Researcher: The target is the histone acetyltransferase Rv0428c-like SH3 domain-containing protein, or possibly one domain of it: MNLPEPGHRVVVRYMLPTGQATDALGELLSADAETVTVDGKRGVERIPRSAIIAAKEVPPPPAPRPRRHPSSPA

The starting design is an 88-residue minibinder: PRIIVEAEPRYYDLGRDLREAAEMYARRNGFLSVKITLRGTVAKILIPTRELTLYKRLDIKGESDDDIYVPVVDFLMNQEPNGWIHFN

Backbone model:
Amino acid sequence: MNLPEPGHRVVVRYMLPTGQATDALGELLSADAETVTVDGKRGVERIPRSAIIAAKEVPPPPAPRPRRHPSSPA
Amino acid sequence: PRIIVEAEPRYYDLGRDLREAAEMYARRNGFLSVKITLRGTVAKILIPTRELTLYKRLDIKGESDDDIYVPVVDFLMNQEPNGWIHFN
């Protein structure tokens, strides 16, 4: 089971100690036998492979939200 | 879909925009519900599913609304169930 090449944008879904799952989104920096490292907007996440549930390559981040007036006051 | 956004007053405009985004992506990705909490220096997103609960916590201290919106929507948009490479 192979992750994308480093440098590609990925999502890595992993298990938290609470039993919930979460996602690390960002650039794949490295993936060795024990640890996958993802560089997200809010910092680098180092994820043990044993906690990883799933991963995939993802498209670029969404655009910033468009500025809008309160066009729907109701 | 059931969308719940709990936002402190300083996040009211962001919370409105995140509710709209969450509703759109919940419809696209088949979520039954999404809960977003914007309180203090933390954003939390909770998506209960049949098999597990998806949870995201973001430290938003000092972040602009746009800098919070993008990672929250990034999380929501990439929940599409196809294309995952499963481990274990």
């Amino acid at each position: 089971m192979n992750l994308p090449e480093p440098g590609h944008r990925v999502v890595v879904r992993y298990m938290l100690p609470t039993g919930q799952a979460t996602d690390a989104l960002g650039e794949l920096l490295s993936a060795d036998a024990e640890t996958v490292t993802v560089d997200g907007k809010r910092g680098v996440e180092r994820i043990p492979r044993s906690a990883i549930i799933a991963a995939k390559e993802v498209p670029p981040p969404p655009a910033p939200r468009p500025r809008r007036h309160p066009s729907s006051p109701a | 879909p059931r969308i719940i956004v709990e936002a402190e007053p300083r996040y009211y405009d962001l919370g409105r925009d995140l509710r709209e985004a969450a509703e759109m992506y919940a419809r696209r990705n088949g979520f039954l519900s999404v809960k977003i909490t914007l309180r203090g220096t933390v954003a939390k997103i909770l998506i209960p599913t049949r098999e597990l609960t998806l949870y995201k916590r973001l430290d938003i201290k000092g972040e602009s609304d746009d800098d919070i919106y993008v990672p929250v929507v990034d999380f929501l948009m990439n929940q599409e169930p196809n294309g995952w490479i499963h481990f274990n």

How does it sit?

Modeller: The structures and effects on binding are all computed predictions, not measurements. The binder's fourth strand pairs with the target's backbone at A21. Its second helix lies against target D23, L25 and P62, while its acidic residues meet target R9, R42, R65 and R68. At the binder's end, W84 through F87 cover the target's I52 to K56 stretch.

Researcher: I need a binder at least as good as this one. Does V70E+W84E+F87D clear that bar?

Modeller: Yes, it is predicted to roughly match it. Binder E70 gains a salt bridge to target K41, but E84 gives up the tryptophan's broad packing, and D87 leaves target L3, I52 and I53 to graze M1. The contacts don't explain why such losses cost so little. The start remains the current lead.

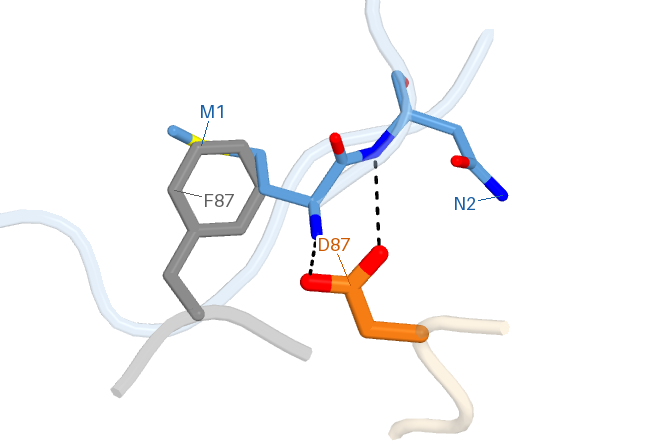
F87D near target M1 and N2, with the old binder overlaid on the new pose, the old side chain gray, the new one orange and target residues blue. Here and below, any dashes link polar atoms that lie close in one sampled model; the description keeps to bonds found in a majority of the models.

Researcher: Any binding penalty from L58A+N82D+F87H?

Modeller: Yes, a predicted penalty. None of the new side chains keeps a steady contact, and binder positions 85 and 87 lose their backbone hydrogen bonds to target A55 and I53. A loosened end may contribute, though the previous step tolerates similar losses.

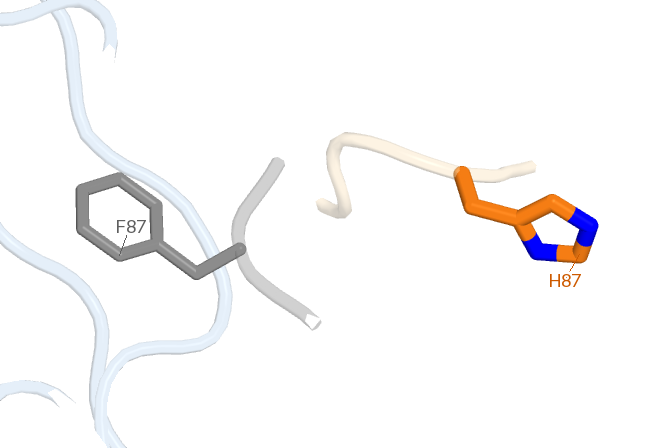
F87H, with the old binder overlaid on the new pose and no target residue near enough to draw.

Researcher: Would L14I+D67N+M77L likely compromise the binder's hold?

Modeller: Unlikely; the modelled hold stays about the same. Binder L77, in the second helix, rests on target P62 as methionine does, so either greasy chain seems to suit the proline ring. Binder I14 settles against target R65, while N67 loses a backbone hydrogen bond to target R42. The swaps are not kept.

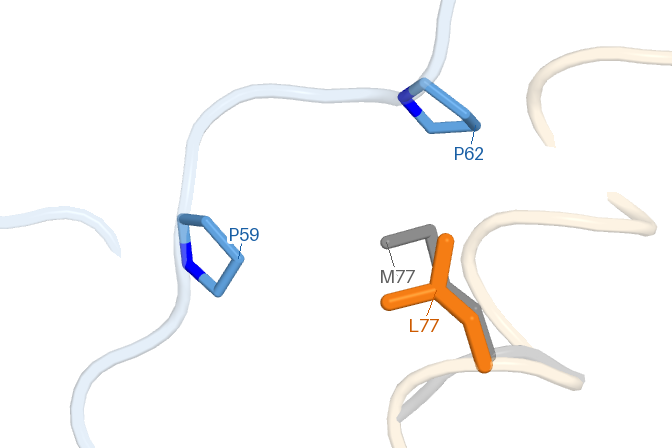
M77L beside target P59 and P62.

Researcher: Following D17E+I60E+D65W, how does the binder compare with the current lead?

Modeller: It is predicted to bind worse. Binder E17 retains its salt bridge to target R65, but W65 trades its own for packing against target R67, and E60 makes no lasting contact. The pose shifts, and binder T53 loses its backbone pairing with target A21. That may be the cost, though no single swap can be blamed.

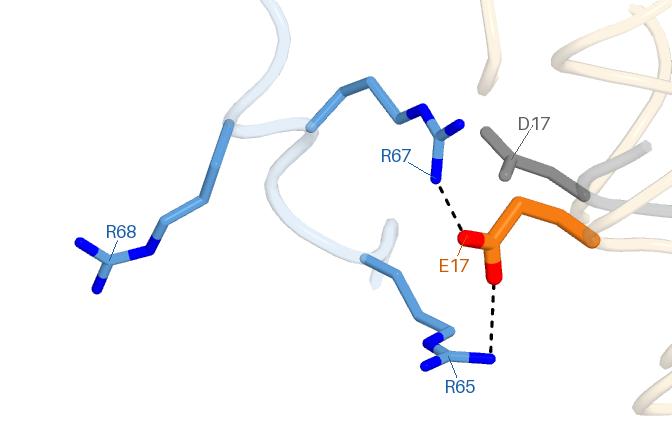
D17E with target R65, R67 and R68.

Researcher: How does D17N+E20S+Q79E look for binding?

Modeller: Very poor; predicted binding deteriorates sharply, and no reliable pose emerges. The binder's first helix loses the acids that pair with target R65 and R68. Binder Q79, which hydrogen-bonds to target R13 and D23, becomes an acid that could repel D23. Either change might matter.

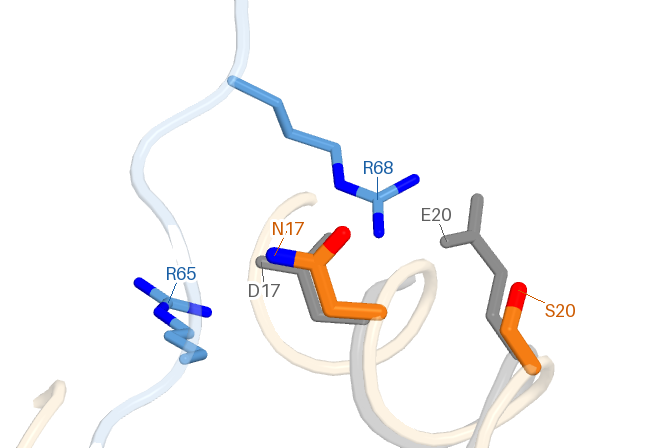
D17N+E20S overlaid on the earlier design's pose, with target R65 and R68.

Researcher: Is E20Q+F75W+G83V at least as good as the current lead?

Modeller: Yes, about level in the prediction, so the lead stays. Binder W75 still lies against target D23 and adds a hydrogen bond, something phenylalanine's ring cannot offer. Binder V83 leans on target K56, but position 20 loses its salt bridge to target R68. Gains and losses may cancel.

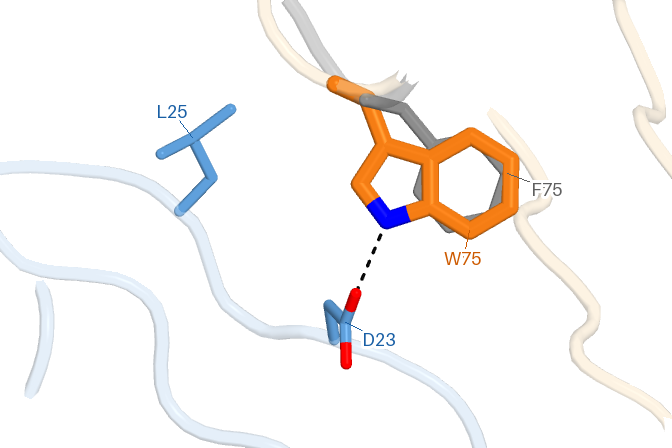
F75W next to target D23 and L25.

Researcher: Any binding penalty from D67E?

Modeller: None predicted, and no bonus either, so it is not adopted. This residue in the binder's second helix keeps its backbone hydrogen bond to target R42, and the longer acid adds no contact of its own.

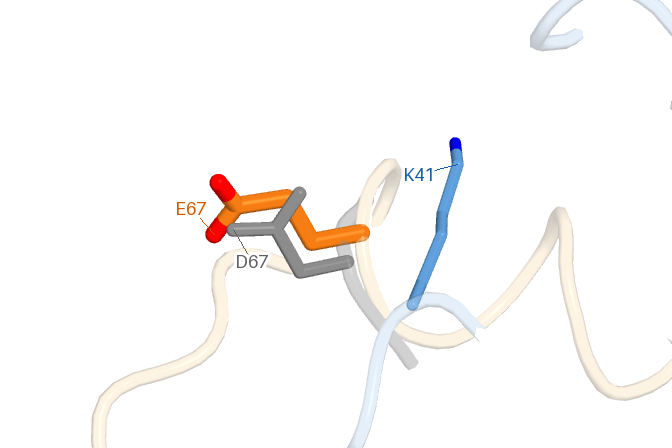
D67E near target K41.

Researcher: Would L54F+L58I+M77R likely weaken the hold?

Modeller: Unlikely; the computed hold hardly changes, and the lead stands. On the binder's strand, F54 covers target R13 and A21 as leucine does, and I58 has no steady partner. Binder R77 hydrogen-bonds to the backbone of target P60 but brings positive charge near target R9, perhaps offsetting that gain.

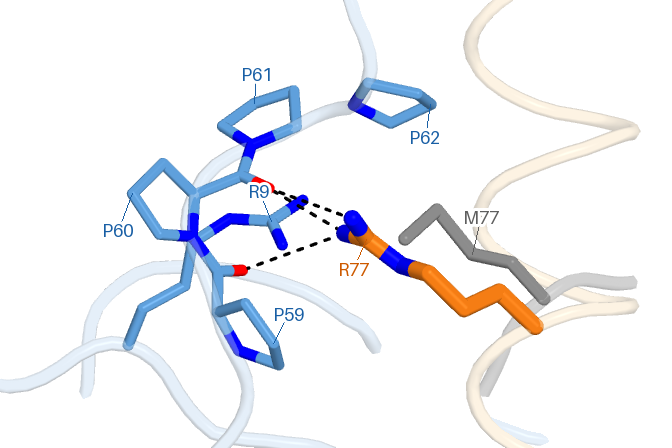
M77R among target R9, P59, P60, P61 and P62.

Researcher: After F87Y, how does binding compare?

Modeller: It is predicted to be comparable. Near the binder's end, tyrosine preserves the ring's packing on target L3, I52, I53 and A54, reaches M1, and hydrogen-bonds to the backbone of N2. These extra contacts bring no clear benefit, so the lead keeps F87.

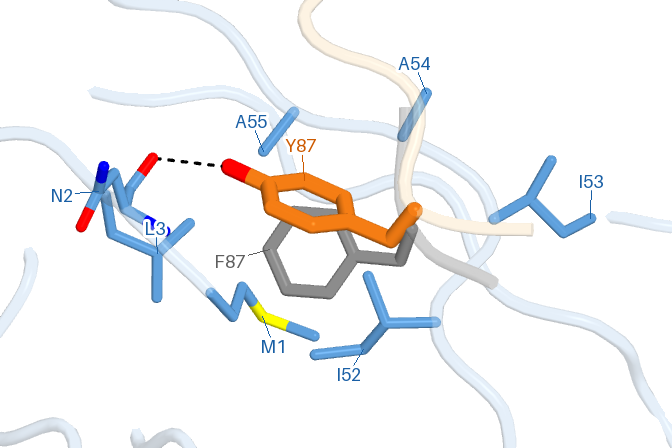
F87Y with target M1 to L3 and I52 to A55.

Researcher: How does D13E+L54F+P71D look?

Modeller: Promising: predicted binding improves, and this becomes the current lead. Binder P71 only brushes target R42, whereas D71 forms salt bridges with both K41 and R42. Binder F54 keeps leucine's partners, E13 has no steady contact, and D65 loses its bridge to target R65. An acid facing two basic residues is the likeliest explanation, though this step doesn't isolate it.

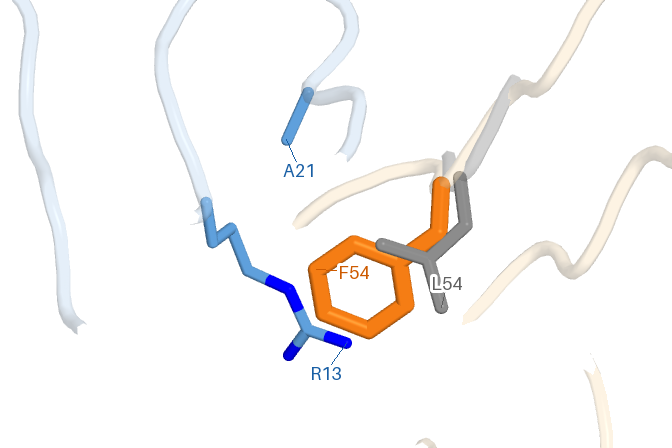
L54F against target R13 and A21.

Researcher: I need to at least match that new lead. Does L52F clear the bar?

Modeller: Yes, and it is predicted to surpass it, so it is carried forward. In the loop before the binder's fourth strand, L52 touches target M15; F52 instead lies on R13 and A21. Binder F54 moves over to target T22 and D23, and binder K56 gains a salt bridge to target E45. A flat ring suits an arginine's face, and it seems to help the neighbouring strand settle too.

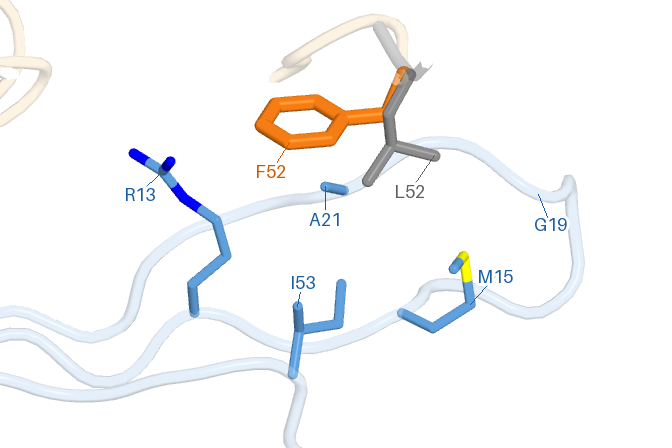
L52F with target R13, M15, G19, A21 and I53.

Researcher: Any penalty from K56E+D74N+Q79R?

Modeller: Yes, a large predicted one, with no trustworthy pose. In the lead, binder K56 pairs with target E45, and binder D74 with target R9. This step reverses the first charge and removes the second. It also puts arginine where binder Q79 bonds to target R13 and D23. Mismatched charges are a plausible cause.

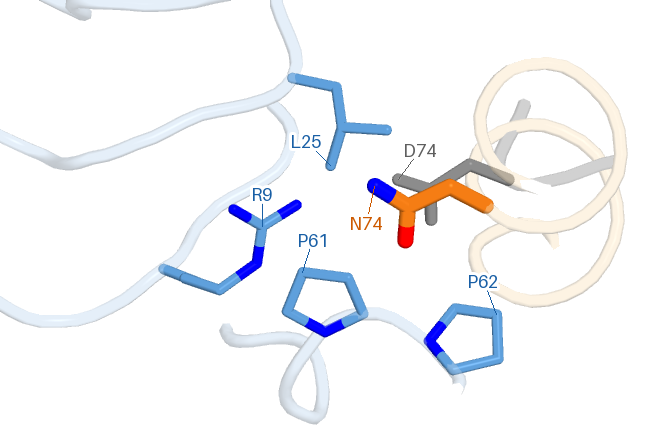
D74N with target R9, L25, P61 and P62.

Researcher: Would L58G+D66W+Y69W likely compromise the hold?

Modeller: Yes, severely, according to the prediction, which cannot place the binder with confidence. The swaps remove binder L58's packing on target R42 and D66's salt bridge to target R65, and enlarge Y69, which also rests on R65. Glycine may additionally loosen the strand, but the effects can't be separated.

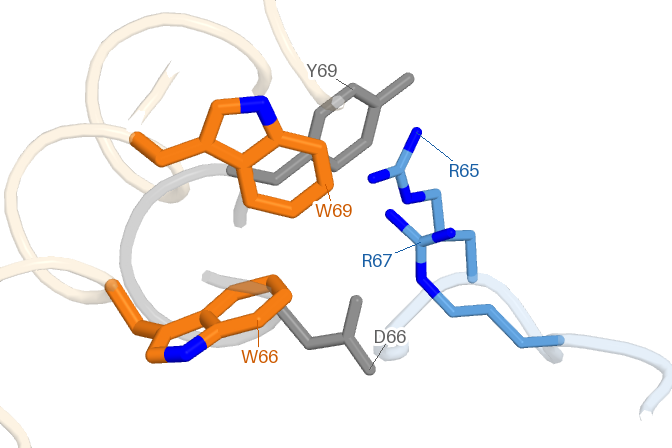
D66W+Y69W overlaid on the earlier design's pose, with target R65 and R67.

Researcher: Following Y55F+Y69W+V70Q, how does the binder compare?

Modeller: It is expected to bind better, and becomes the current lead. Binder W69 spreads over target P64, R65 and P66, where tyrosine meets only R65. Binder Q70 replaces valine's packing on target P62 with hydrogen bonds to the backbone of P62 and A63. Binder F55 keeps tyrosine's contacts. Proline-rich stretches offer rings to stack on and free carbonyls, so the helix swaps probably supply the gain. This also suggests that W69 alone does not explain the previous step.

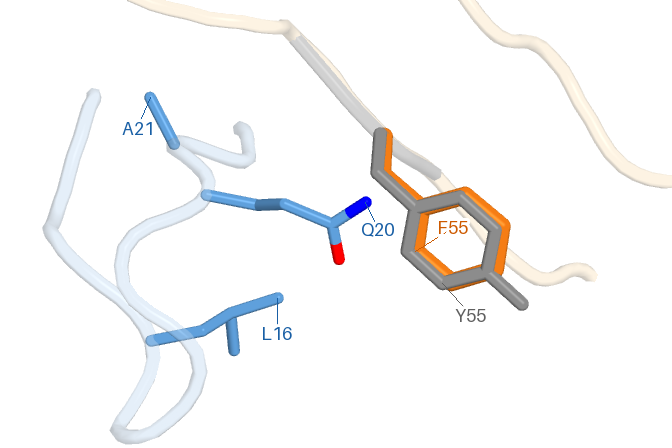
Y55F beside target L16, Q20 and A21.

Researcher: How does D66E+D71Q+F87I look for binding?

Modeller: Very poor; modelled binding falls steeply. Binder E66 keeps its charge yet loses the salt bridge to target R65, and Q71 loses those to target K41 and R42. Binder I87 retains backbone pairing with target I53 but no longer reaches L3. The lost charge pairs are plausible culprits.

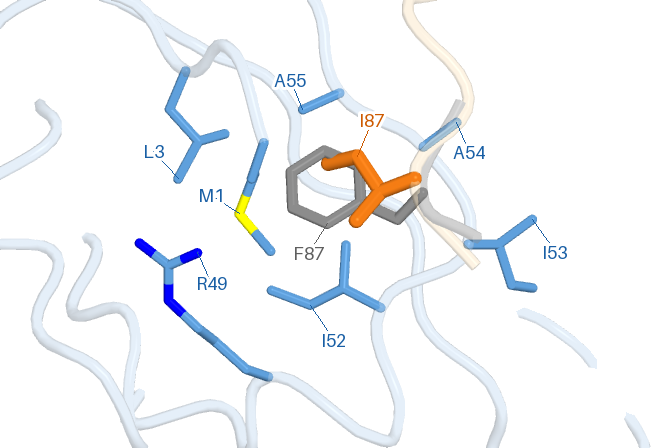
F87I with target M1, L3, R49 and I52 to A55.

Researcher: Does F55W+L58I+W84Q at least equal the current lead?

Modeller: No, it is predicted to fall far short. Binder W55 still touches target Q20, but both it and T53 lose their backbone pairing with target A21. Binder I58 stays on target R42, while Q84 gives up packing across target V11, R13 and A54 to K56. Since the first step tolerates losing W84, the disrupted strand pairing seems the stronger suspect.

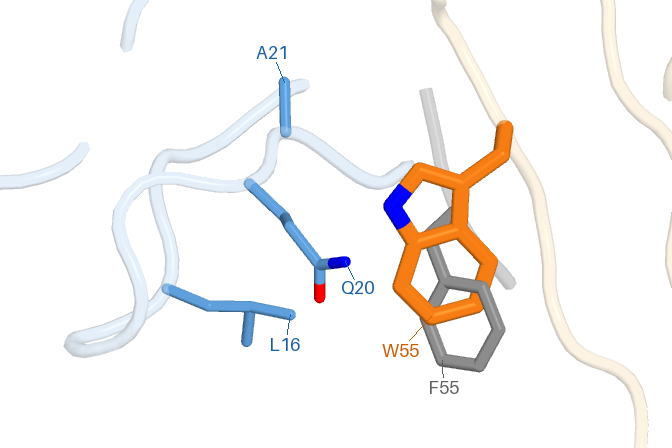
F55W beside target L16, Q20 and A21.

Researcher: Any binding penalty from I60S?

Modeller: Yes, a heavy one in the prediction. This binder loop residue goes from grazing target R42 to hydrogen-bonding with it, yet binder W69 and Q70 lose target P64, and F75 loses target L25. Isoleucine may support the binder's own fold, which would also fit the poorer result with I60E among the swaps. The local contact doesn't explain the drop.

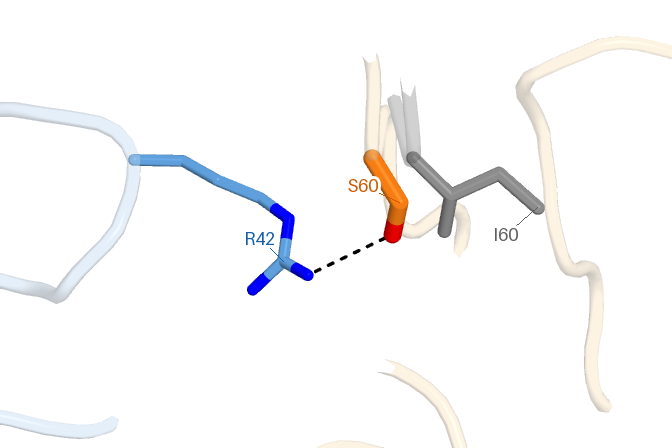
I60S next to target R42.

Researcher: Which design comes out best overall?

Modeller: The one carrying D13E+L52F+L54F+Y55F+Y69W+V70Q+P71D. It is predicted to bind far better than the start, with a confidently modelled interface: PRIIVEAEPRYYELGRDLREAAEMYARRNGFLSVKITLRGTVAKILIPTREFTFFKRLDIKGESDDDIWQDVVDFLMNQEPNGWIHFN

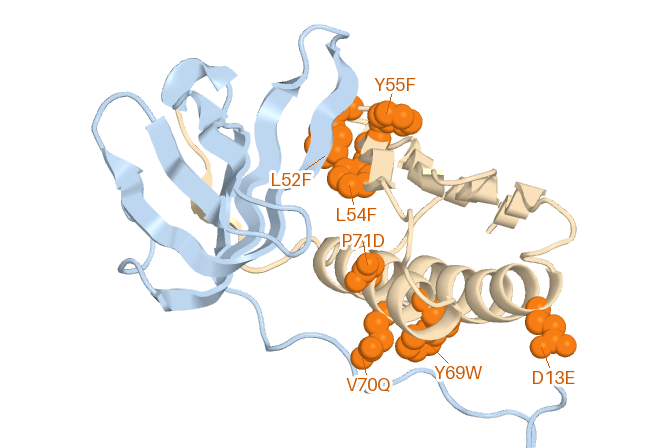
The whole final complex, with the target pale blue, the binder pale orange and side chains that differ from the start as orange spheres.

Researcher: So what does this target want from a binder?

Modeller: The predictions favor a strand whose positions 53 and 55 pair with the backbone of target A21, preceded by phenylalanine at 52 against target R13. That ring is the only gain traced to a single swap. Along the binder's second helix, they favor a broad aromatic at 69 and a hydrogen-bond donor at 70 for the target's proline-rich tail, and an acid at 71 for target K41 and R42, though these all arrive with other swaps.

They also favor keeping the other charge pairs: binder D17 and D66 with target R65, binder D74 with target R9, and binder K56 with target E45. Neutral Q79 on the binder appears to suit the opposite charges of target R13 and D23. Binder W84 and F87 pack widely, although evidence that they are needed is mixed, and positions 67 and 77 tolerate the changes tried.

The predictions argue against stripping or reversing those paired charges, disturbing the strand pairing, and making binder I60 polar, even when that adds a hydrogen bond.